# Side-chain preferences of a nanobody designed against ClpS

ClpS is a bacterial adapter protein that delivers substrates to the ATP-dependent Clp protease. The site considered here is a mostly helical surface that combines exposed hydrophobic side chains with acidic ones.

Target sequence: MVAKGSDFETEIKEEIIVAEPRRFKVILLNDDYSTMDFVVEVLMVIFNKNFDEALGVMLKVHNEGRGVCGIYPYDVAETKVSQVKKKAEESGFPLRAILEEC

Starting nanobody sequence: EVQLLESGGGEVQPGGSLRLSCAASGFTISSSMMSWYRQAPGKQREWVSTIFSSGTTFYAESVKGRFTISRDNAKNTLYLQMSSLRAEDTAVYYCAKPGDLWTLTGSGEDSLYWGQGTLVTVKP

The predicted pose of the binder on its target:
């Protein structure tokens, strides 16, 4: 922020801005090869969903092509995307996640 | 035809133990995720535990540390070992298998095959 003023102490305090943390959706994308079992396991292991919640998200991924897994600050969201990629690679599936800023 | 038959329920004192069984036919139990649910009188059916084809297990917080899900692939049978039982564990227990994705419709309950259930009663 750029400011001019005669009230140096007050203007400095008034220009201190606490930004709200940026929030990101982590979104699973449908594919033709990842099994229902694996997708539900990913949702429970990585995103801490209970079984019924995981089924709901998996059905959205299947029926709508994508499903929101959670909303996090950027660094956590990026870590979740990486965890999905790693687990999918280890299990031989092409499952992917992406980030979308809220 | 997918069939699930629960057994092993009964009456037990608080702090006691029971092992529930779910005999499966029409599919190979080790190739599917399998779950236990329960329904207390007047309550909605609630999730208890899941075992994935990988062998990874999960538990509802209310039963974590007291219940163990397992399976015997040679017998095509799912188990729930229950210990430290409490009055609030009184319910009909069901095993469940997810249906084919291409046939899943409606609510989450409609997406699962269910057995007929086995009653567990924890007496005061």
């Amino acid at each position: 922020m750029v400011a001019k003023g005669s009230d140096f102490e007050t203007e400095i305090k008034e220009e201190i801005i606490v930004a709200e943390p940026r929030r990101f959706k982590v979104i699973l994308l449908n594919d033709d090869y990842s099994t229902m079992d694996f997708v539900v396991e990913v949702l429970m292991v990585i995103f801490n969903k209970n079984f019924d919640e995981a089924l709901g998200v998996m059905l959205k991924v299947h029926n709508e092509g994508r499903g929101v897994c959670g909303i996090y600050p950027y660094d956590v969201a990026e870590t979740k995307v990486s965890q999905v990629k790693k687990k999918a690679e280890e299990s031989g599936f092409p499952l992917r996640a992406i980030l979308e800023e809220c | 035809e997918v069939q699930l038959l629960e057994s092993g329920g009964g009456e037990v004192q608080p702090g006691g133990s029971l092992r529930l069984s779910c005999a499966a036919s029409g599919f190979t139990i080790s190739s599917s995720m399998m779950s236990w649910y329960r329904q207390a009188p007047g309550k909605q059916r609630e999730w208890v535990s899941t075992i994935f084809s990988s062998g990874t297990t999960f538990y509802a917080e209310s039963v974590k540390g007291r219940f163990t899900i397992s399976r015997d692939n040679a017998k095509n049978t799912l188990y729930l070992q229950m210990s430290s039982l409490r009055a609030e564990d009184t319910a009909v227990y069901y095993c469940a298998k997810p249906g084919d994705l291409w046939t899943l419709t409606g609510s989450g309950e409609d997406s699962l095959y269910w057995g007929q259930g086995t009653l567990v009663t924890v007496k005061p």

All structures and outcomes are computed, and none has been confirmed by experiment. Numbering is sequential along each chain and follows no antibody scheme. Residues belong to the binder unless marked as target or ClpS residues. Each design is built on, and compared with, the best design so far, called the reference.

## 1. Methionine 33 to threonine

When methionine 33 to threonine is introduced in CDR1, the predicted complex is much weaker. Met33 lies against target Asp37, Val40 and Phe51, and its backbone hydrogen-bonds to that aspartate. The variant has no reliable binding pose, which suggests that the starting interface depends on the longer side chain's packing. The start remains the reference.

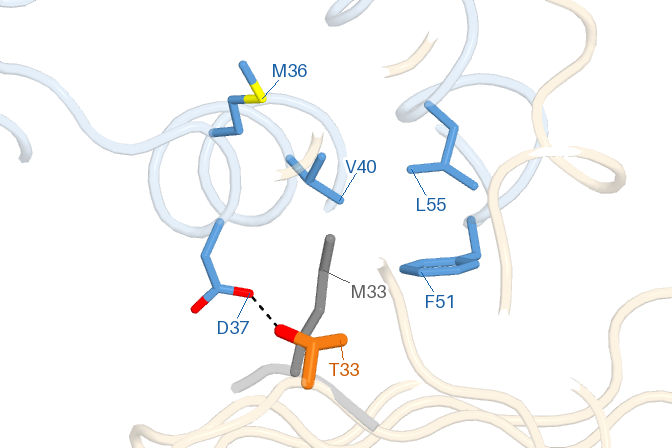
Methionine 33 to threonine near target Asp37, Val40 and Phe51, with the old side chain gray, the new one orange and target residues blue. Throughout, dashed lines are the polar contacts of just the one model drawn; the description keeps to bonds found in a majority of the models.

## 2. Proline 98 to leucine

Taken alone, the proline 98 to leucine variant is predicted to bind far more tightly than the reference. In CDR3, Pro98 contacts target Met36, whereas Leu98 also reaches target Met58, which Leu101 gives up. Phe52 gains contact with ClpS Asp37. The longer aliphatic side chain plausibly fits better against the flexible, nonpolar methionines. This design becomes the reference.

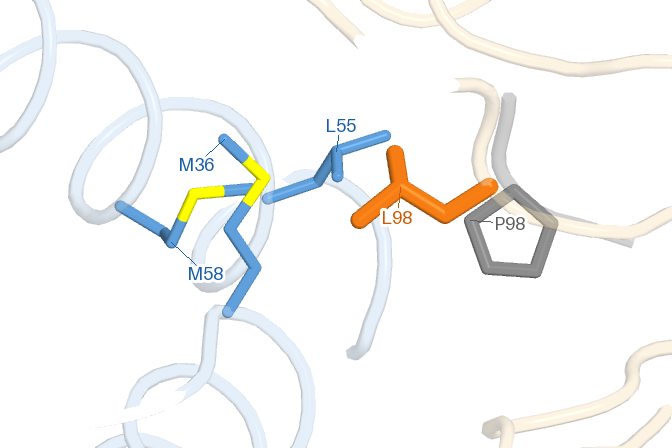
Proline 98 to leucine, with target Met36, Leu55 and Met58.

## 3. Phenylalanine 52 to arginine

As a result of changing phenylalanine 52 to arginine, predicted affinity falls sharply. The CDR2 ring rests on target Asp37, Val40, Glu41 and Met44, while the arginine variant cannot be placed with confidence. Although the nearby acids might seem to invite a positive charge, the ring's nonpolar surface appears to matter more. Phe52 stays.

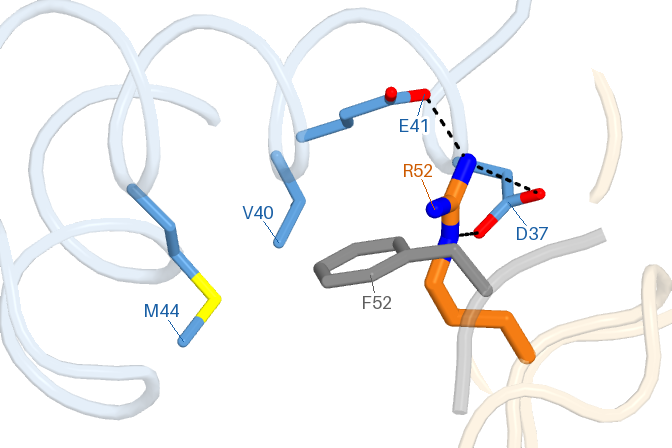
Phenylalanine 52 to arginine, with target Asp37, Val40, Glu41 and Met44.

## 4. Phenylalanine 52 to histidine

The phenylalanine 52 to histidine variant is expected to bind far less avidly than the reference. His52 hydrogen-bonds to target Asp37 and Glu41 but leaves target Val40 and Met44. The pose shifts, and Met33, Ser53 and Ser54 lose hydrogen bonds to the same acids. The polar ring's new bonds apparently cannot repay these losses, and the edit is dropped.

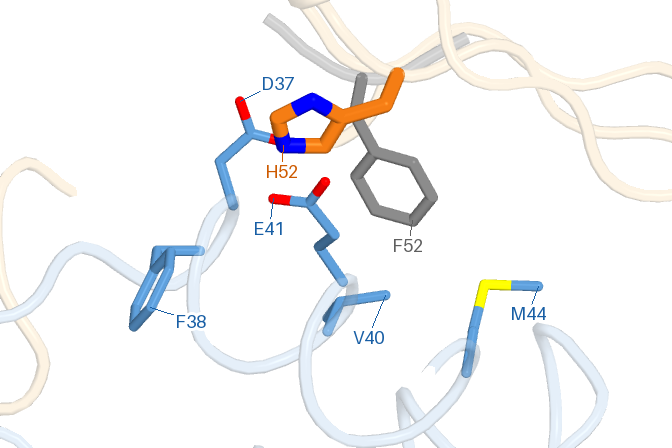
Phenylalanine 52 to histidine, with target Asp37, Val40, Glu41 and Met44.

## 5. Serine 54 to arginine

When serine 54 to arginine is introduced in CDR2, the modelled complex is weaker. Ser54 hydrogen-bonds to target Glu41, whereas Arg54 only grazes target Glu41 and Ser91. Leu98 also loses contact with ClpS Met58. A short hydroxyl side chain seems better placed to meet the glutamate than a long cationic one, and Ser54 is retained.

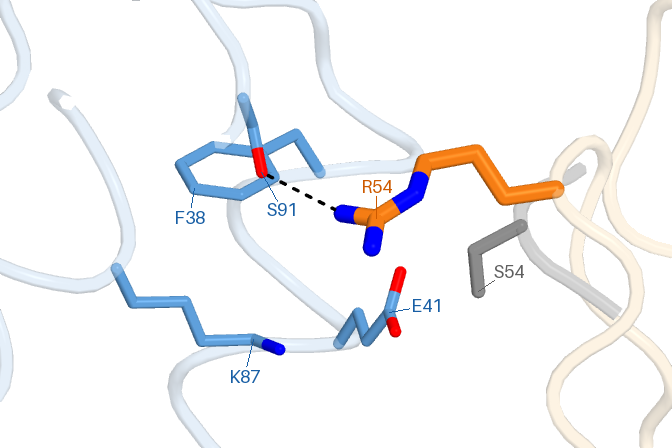
Serine 54 to arginine, with target Glu41, Lys87 and Ser91.

## 6. Phenylalanine 52 to tyrosine and leucine 98 to methionine

Taken together, phenylalanine 52 to tyrosine and leucine 98 to methionine are predicted to loosen binding greatly. In the reference, Phe52 covers the patch around target Val40, and Leu98 meets target Met36 and Met58. No dependable pose emerges for the variant. The added hydroxyl, the more flexible chain or both could be responsible, and neither edit is kept.

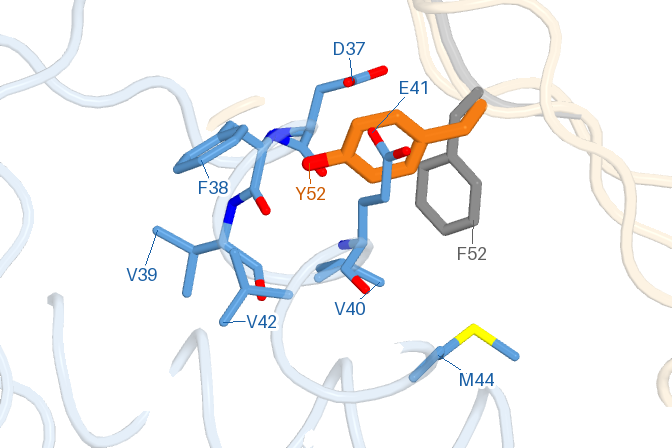
Phenylalanine 52 to tyrosine, overlaid on the earlier design's pose, with target Asp37, Val40, Glu41 and Met44.

## 7. Phenylalanine 52 to arginine and leucine 101 to tyrosine

With the edits phenylalanine 52 to arginine and leucine 101 to tyrosine, computed affinity drops steeply. Leu101 in CDR3 only brushes target Met36 and His62 in the reference, and the variant's placement is uncertain. Arg52 alone causes a large loss in design 3, so little can be inferred about Tyr101. Both edits are discarded.

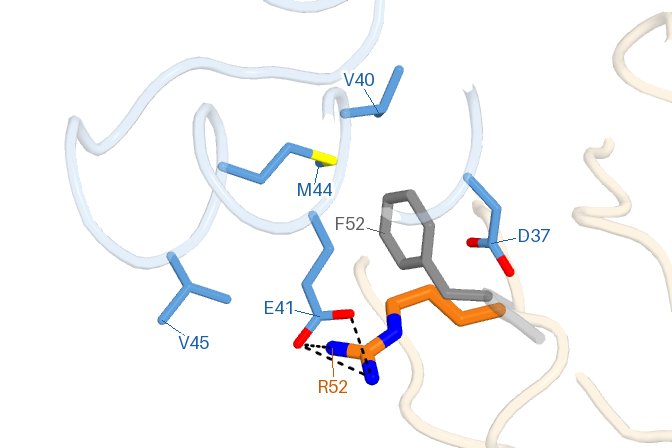
Phenylalanine 52 to arginine, with target Asp37, Val40, Glu41, Met44 and Val45.

## 8. Leucine 98 to tyrosine

The leucine 98 to tyrosine variant is expected to bind less avidly than the reference. Tyr98 exchanges target Met36 and Met58 for target Leu55. The binder shifts, bringing Leu104 against ClpS Asn30 and Ser34, with a hydrogen bond between backbones at the latter. The bulky, rigid ring may not fit the original arrangement. Leu98 stays.

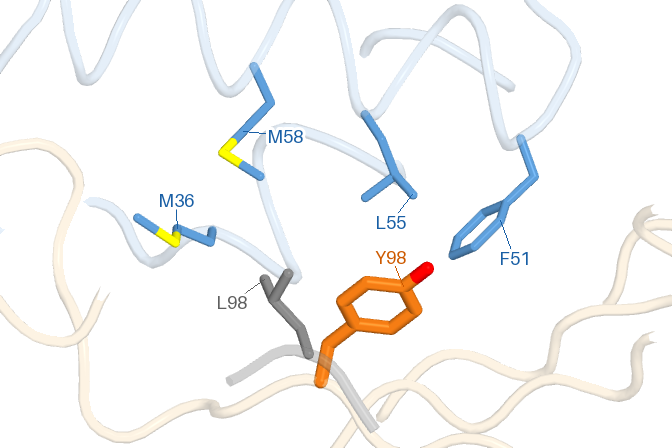
Leucine 98 to tyrosine, with target Met36, Leu55 and Met58.

## 9. Phenylalanine 52 to valine and leucine 104 to tyrosine

When phenylalanine 52 to valine and leucine 104 to tyrosine are introduced, the predicted complex is weaker. Of the ring's partners, Val52 keeps only target Glu41. In CDR3, Tyr104 loses the backbone hydrogen bond to target Asn63 and finds no lasting replacement. A shifted pose adds packing by Trp47, Leu98 and Trp102 but removes hydrogen bonds from Ser53 and Thr56. Valine may be too small, although the edits' effects cannot be separated. Neither is retained.

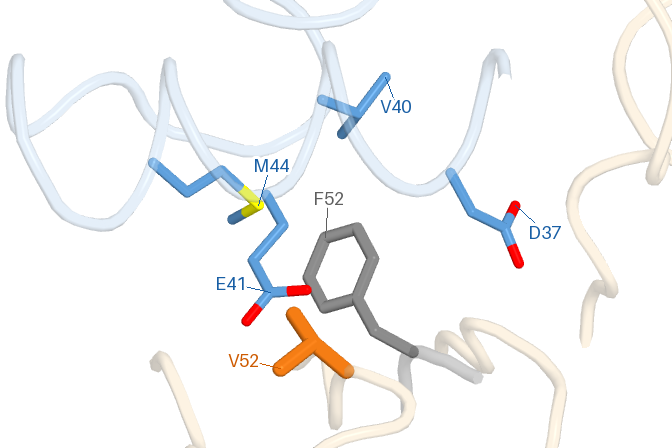
Phenylalanine 52 to valine, with target Asp37, Val40, Glu41 and Met44.

## 10. Aspartate 100 to arginine and serine 111 to leucine

Taken together, aspartate 100 to arginine and serine 111 to leucine are predicted to tighten binding. Both lie in CDR3. Ser111 scarcely reaches target Leu59, whereas Leu111 settles against it, a natural hydrophobic pairing. Position 100 makes no persistent contact before or after, although reversing its charge could suit an acidic site. Either edit may supply the gain, which comes even though Phe52 and Ser53 lose contact with target Asp37. This design becomes the reference.

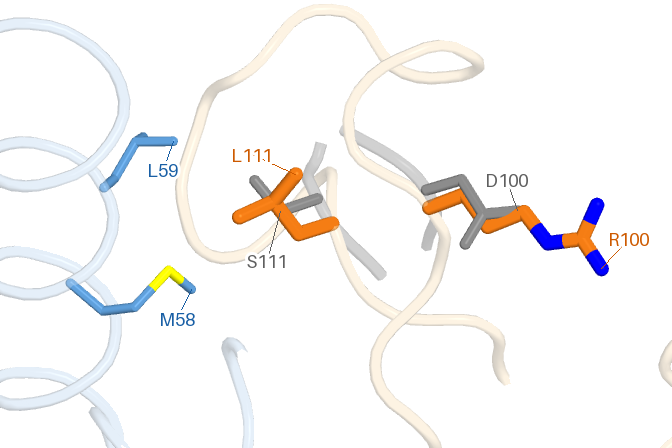
Serine 111 to leucine and aspartate 100 to arginine, with target Met58 and Leu59.

## 11. Threonine 50 to tyrosine

As a result of changing threonine 50 to tyrosine in CDR2, predicted affinity decreases greatly. Tyr50 keeps the contact with target Phe51 and adds target Met44, while Ser53 and Leu104 also gain contacts. However, Met33 loses its packing against ClpS Asp37 and Val40, and Ser35 leaves ClpS Phe51. The large ring probably crowds its neighbours at the centre of the interface. Thr50 stays.

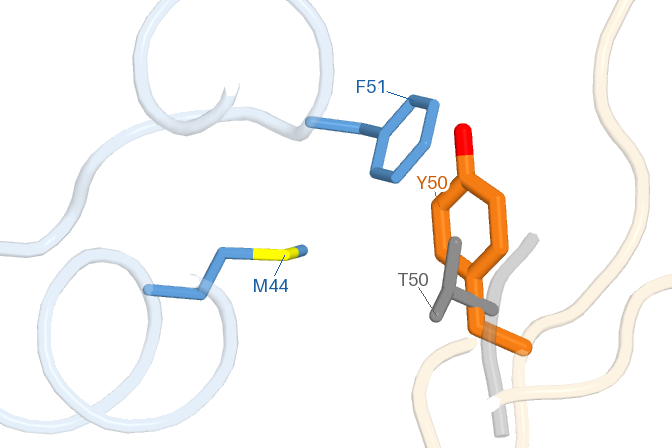
Threonine 50 to tyrosine, with target Met44 and Phe51.

## 12. Methionine 33 to aspartate

The methionine 33 to aspartate variant is expected to bind far less avidly than the reference. It yields no trustworthy pose. A carboxylate replacing Met33 would face like-charged target Asp37 and nonpolar target Val40 and Phe51, so repulsion and the cost of burying a charge are plausible causes. The edit is dropped.

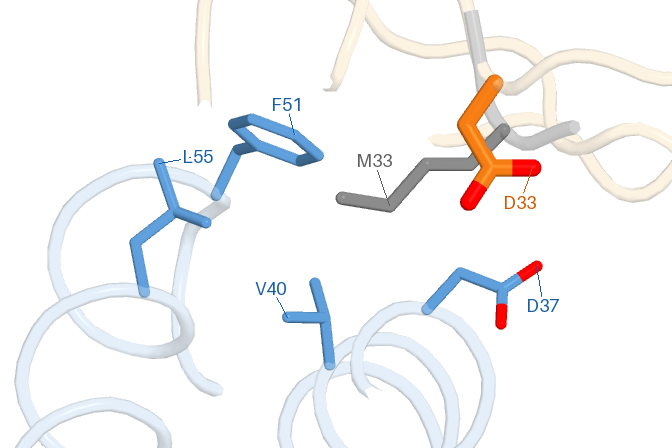
Methionine 33 to aspartate, with target Asp37, Val40 and Phe51.

## 13. Serine 35 to leucine

When serine 35 to leucine is introduced in CDR1, the modelled complex is about as tight as before. Both side chains contact target Phe51. With leucine present, Thr50 loses that ring and Leu98 loses target Met58, so the added bulk may simply redistribute packing. The reference is unchanged.

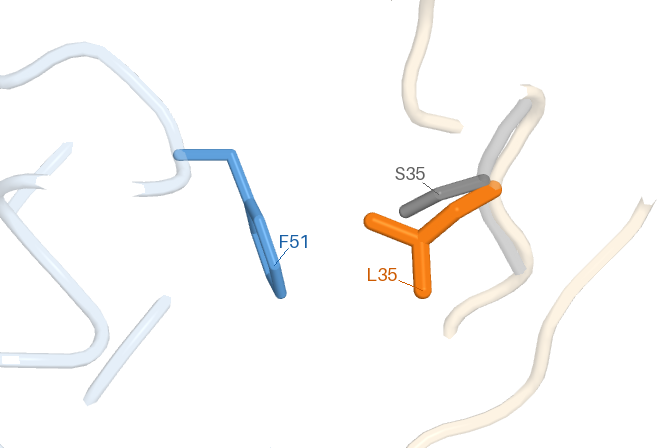
Serine 35 to leucine, with target Phe51.

## 14. Serine 31 to asparagine and serine 54 to arginine

Taken together, serine 31 to asparagine and serine 54 to arginine are predicted to weaken binding severely. Position 31 in CDR1 skims target Asp37 with either side chain. Arg54 hydrogen-bonds to target Ser91 in place of target Glu41. Losing the glutamate bond echoes design 5, but a contribution from Asn31 cannot be excluded. Neither edit is kept.

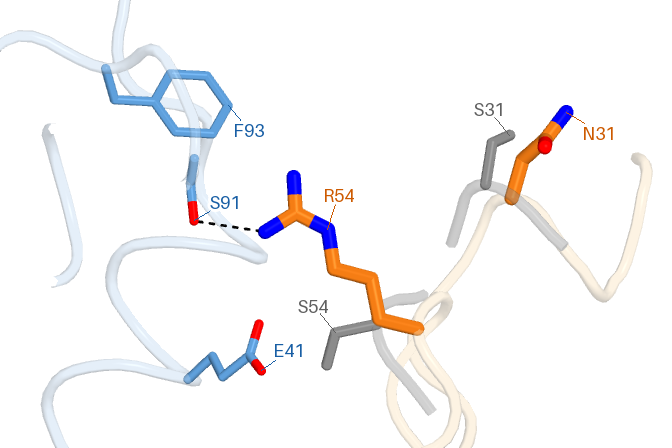
Serine 54 to arginine and serine 31 to asparagine, with target Glu41, Ser91 and Phe93.

## 15. Glycine 106 to serine

After the edit glycine 106 to serine, predicted affinity holds roughly steady. Neither residue makes sustained contact with ClpS, which suggests that this part of CDR3 accepts a small polar side chain without benefiting from it. The reference keeps Gly106.

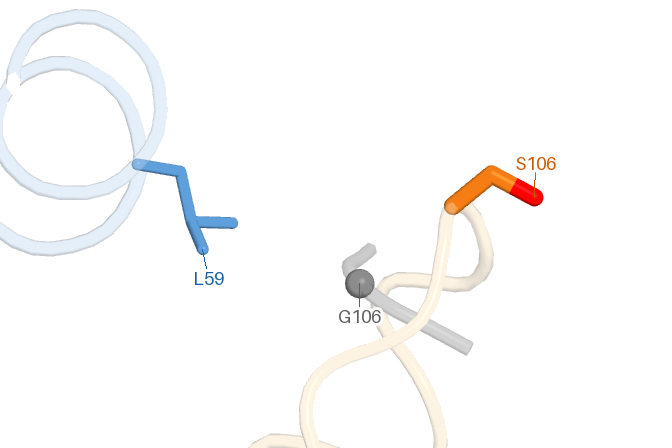
Glycine 106 to serine, with target Leu59.

## 16. Leucine 112 to valine

The leucine 112 to valine variant is expected to bind far less avidly than the reference. Leu112 in CDR3 rests against target Leu55, whereas Val112 has no stable partner, and Leu98 also loses target Met58. Valine is hydrophobic too but is one carbon shorter, so reach appears to be decisive. Leu112 is retained.

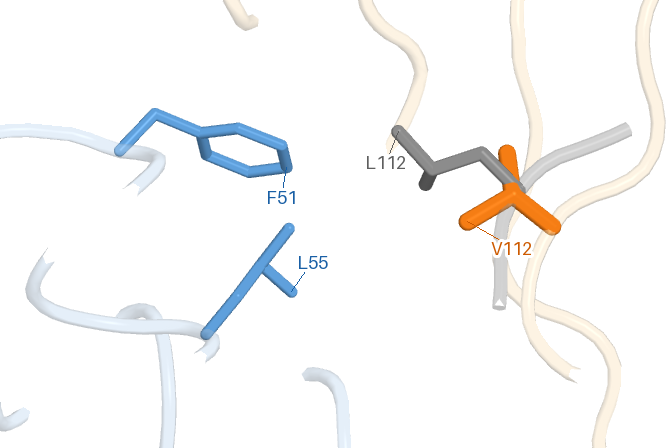
Leucine 112 to valine, with target Phe51 and Leu55.

## 17. Glycine 99 to tyrosine

When glycine 99 to tyrosine is introduced, the computed complex is weaker. Gly99 has only a glancing contact with target Met36, and Tyr99 has no consistent one. These contacts do not explain the loss, although glycine may allow a CDR3 conformation that tyrosine disfavors. Gly99 stays.

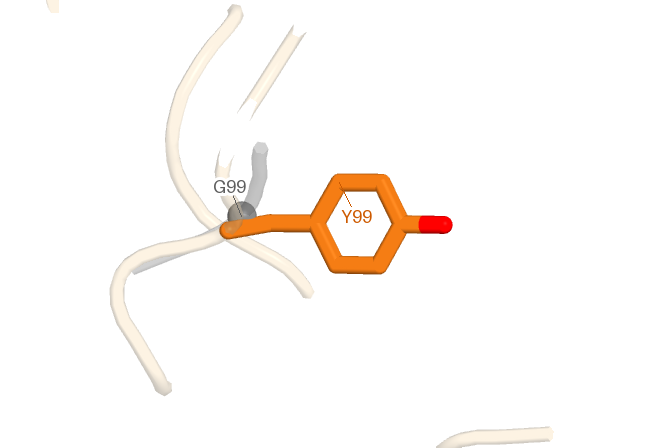
Glycine 99 to tyrosine, with no target residue near enough to be drawn.

## 18. Methionine 33 to threonine

As the only edit to the current reference, methionine 33 to threonine is predicted to tighten binding. Thr33 keeps the backbone hydrogen bond to target Asp37 and the contact with target Phe51. It gives up packing against ClpS Asp37 and Val40, but its hydroxyl now hydrogen-bonds to the aspartate. Leu98 gains contact with target Asp37 and leaves target Met58.

The same edit is strongly unfavorable in design 1, which lacks Leu98, Arg100 and Leu111. The altered CDR3 may provide enough support for position 33 to trade nonpolar bulk for a polar bond. This design becomes the reference.

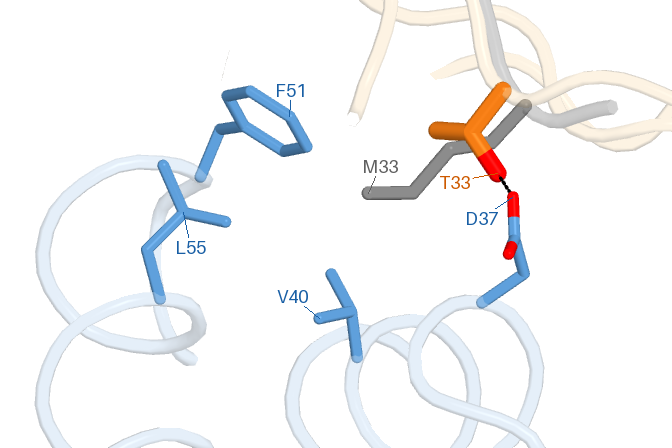
Methionine 33 to threonine, with target Asp37, Val40, Phe51 and Leu55.

## The best design and what ClpS favors

Design 18 ranks highest and is predicted to bind far more tightly than the start. It carries methionine 33 to threonine, proline 98 to leucine, aspartate 100 to arginine and serine 111 to leucine, and its interface is modelled with confidence.

Final nanobody sequence: EVQLLESGGGEVQPGGSLRLSCAASGFTISSSTMSWYRQAPGKQREWVSTIFSSGTTFYAESVKGRFTISRDNAKNTLYLQMSSLRAEDTAVYYCAKLGRLWTLTGSGEDLLYWGQGTLVTVKP

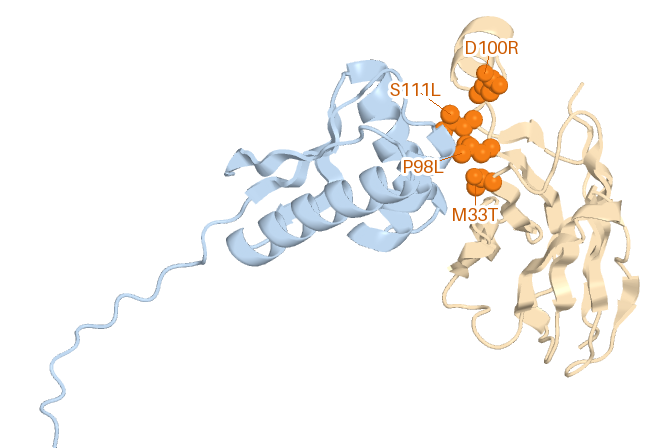
The whole final complex, with ClpS pale blue, the binder pale orange and the side chains that differ from the start as orange spheres.

The predictions favor a closely fitted hydrophobic interface. Thr33, Ser35, Thr50, Leu112 and the framework residues Tyr37 and Trp47 surround target Phe51, while Trp47, Phe52 and Phe58 cover target Met44. Phenylalanine is the preferred residue at position 52 among those tried. CDR3 contributes leucines: Leu98 meets target Asp37, Val40 and Leu55, Leu101 meets target Met36, and Leu111 and Leu112 share target Leu55. Leu111 also reaches target Leu59, though its benefit is seen only together with Arg100.

The target's acids are met by neutral hydroxyl groups, with Thr33 bonding to ClpS Asp37, Ser54 to ClpS Glu41 and Tyr37 to ClpS Asp52. Threonine at position 33 is favored with the edited CDR3, and methionine with the starting one.

The predictions argue against arginine at positions 52 and 54 despite the acidic surroundings, and against histidine at 52 or aspartate at 33. Size matters as well: they disfavor bulky tyrosine at positions 50, 98 and 99, and shortening Leu112 to valine.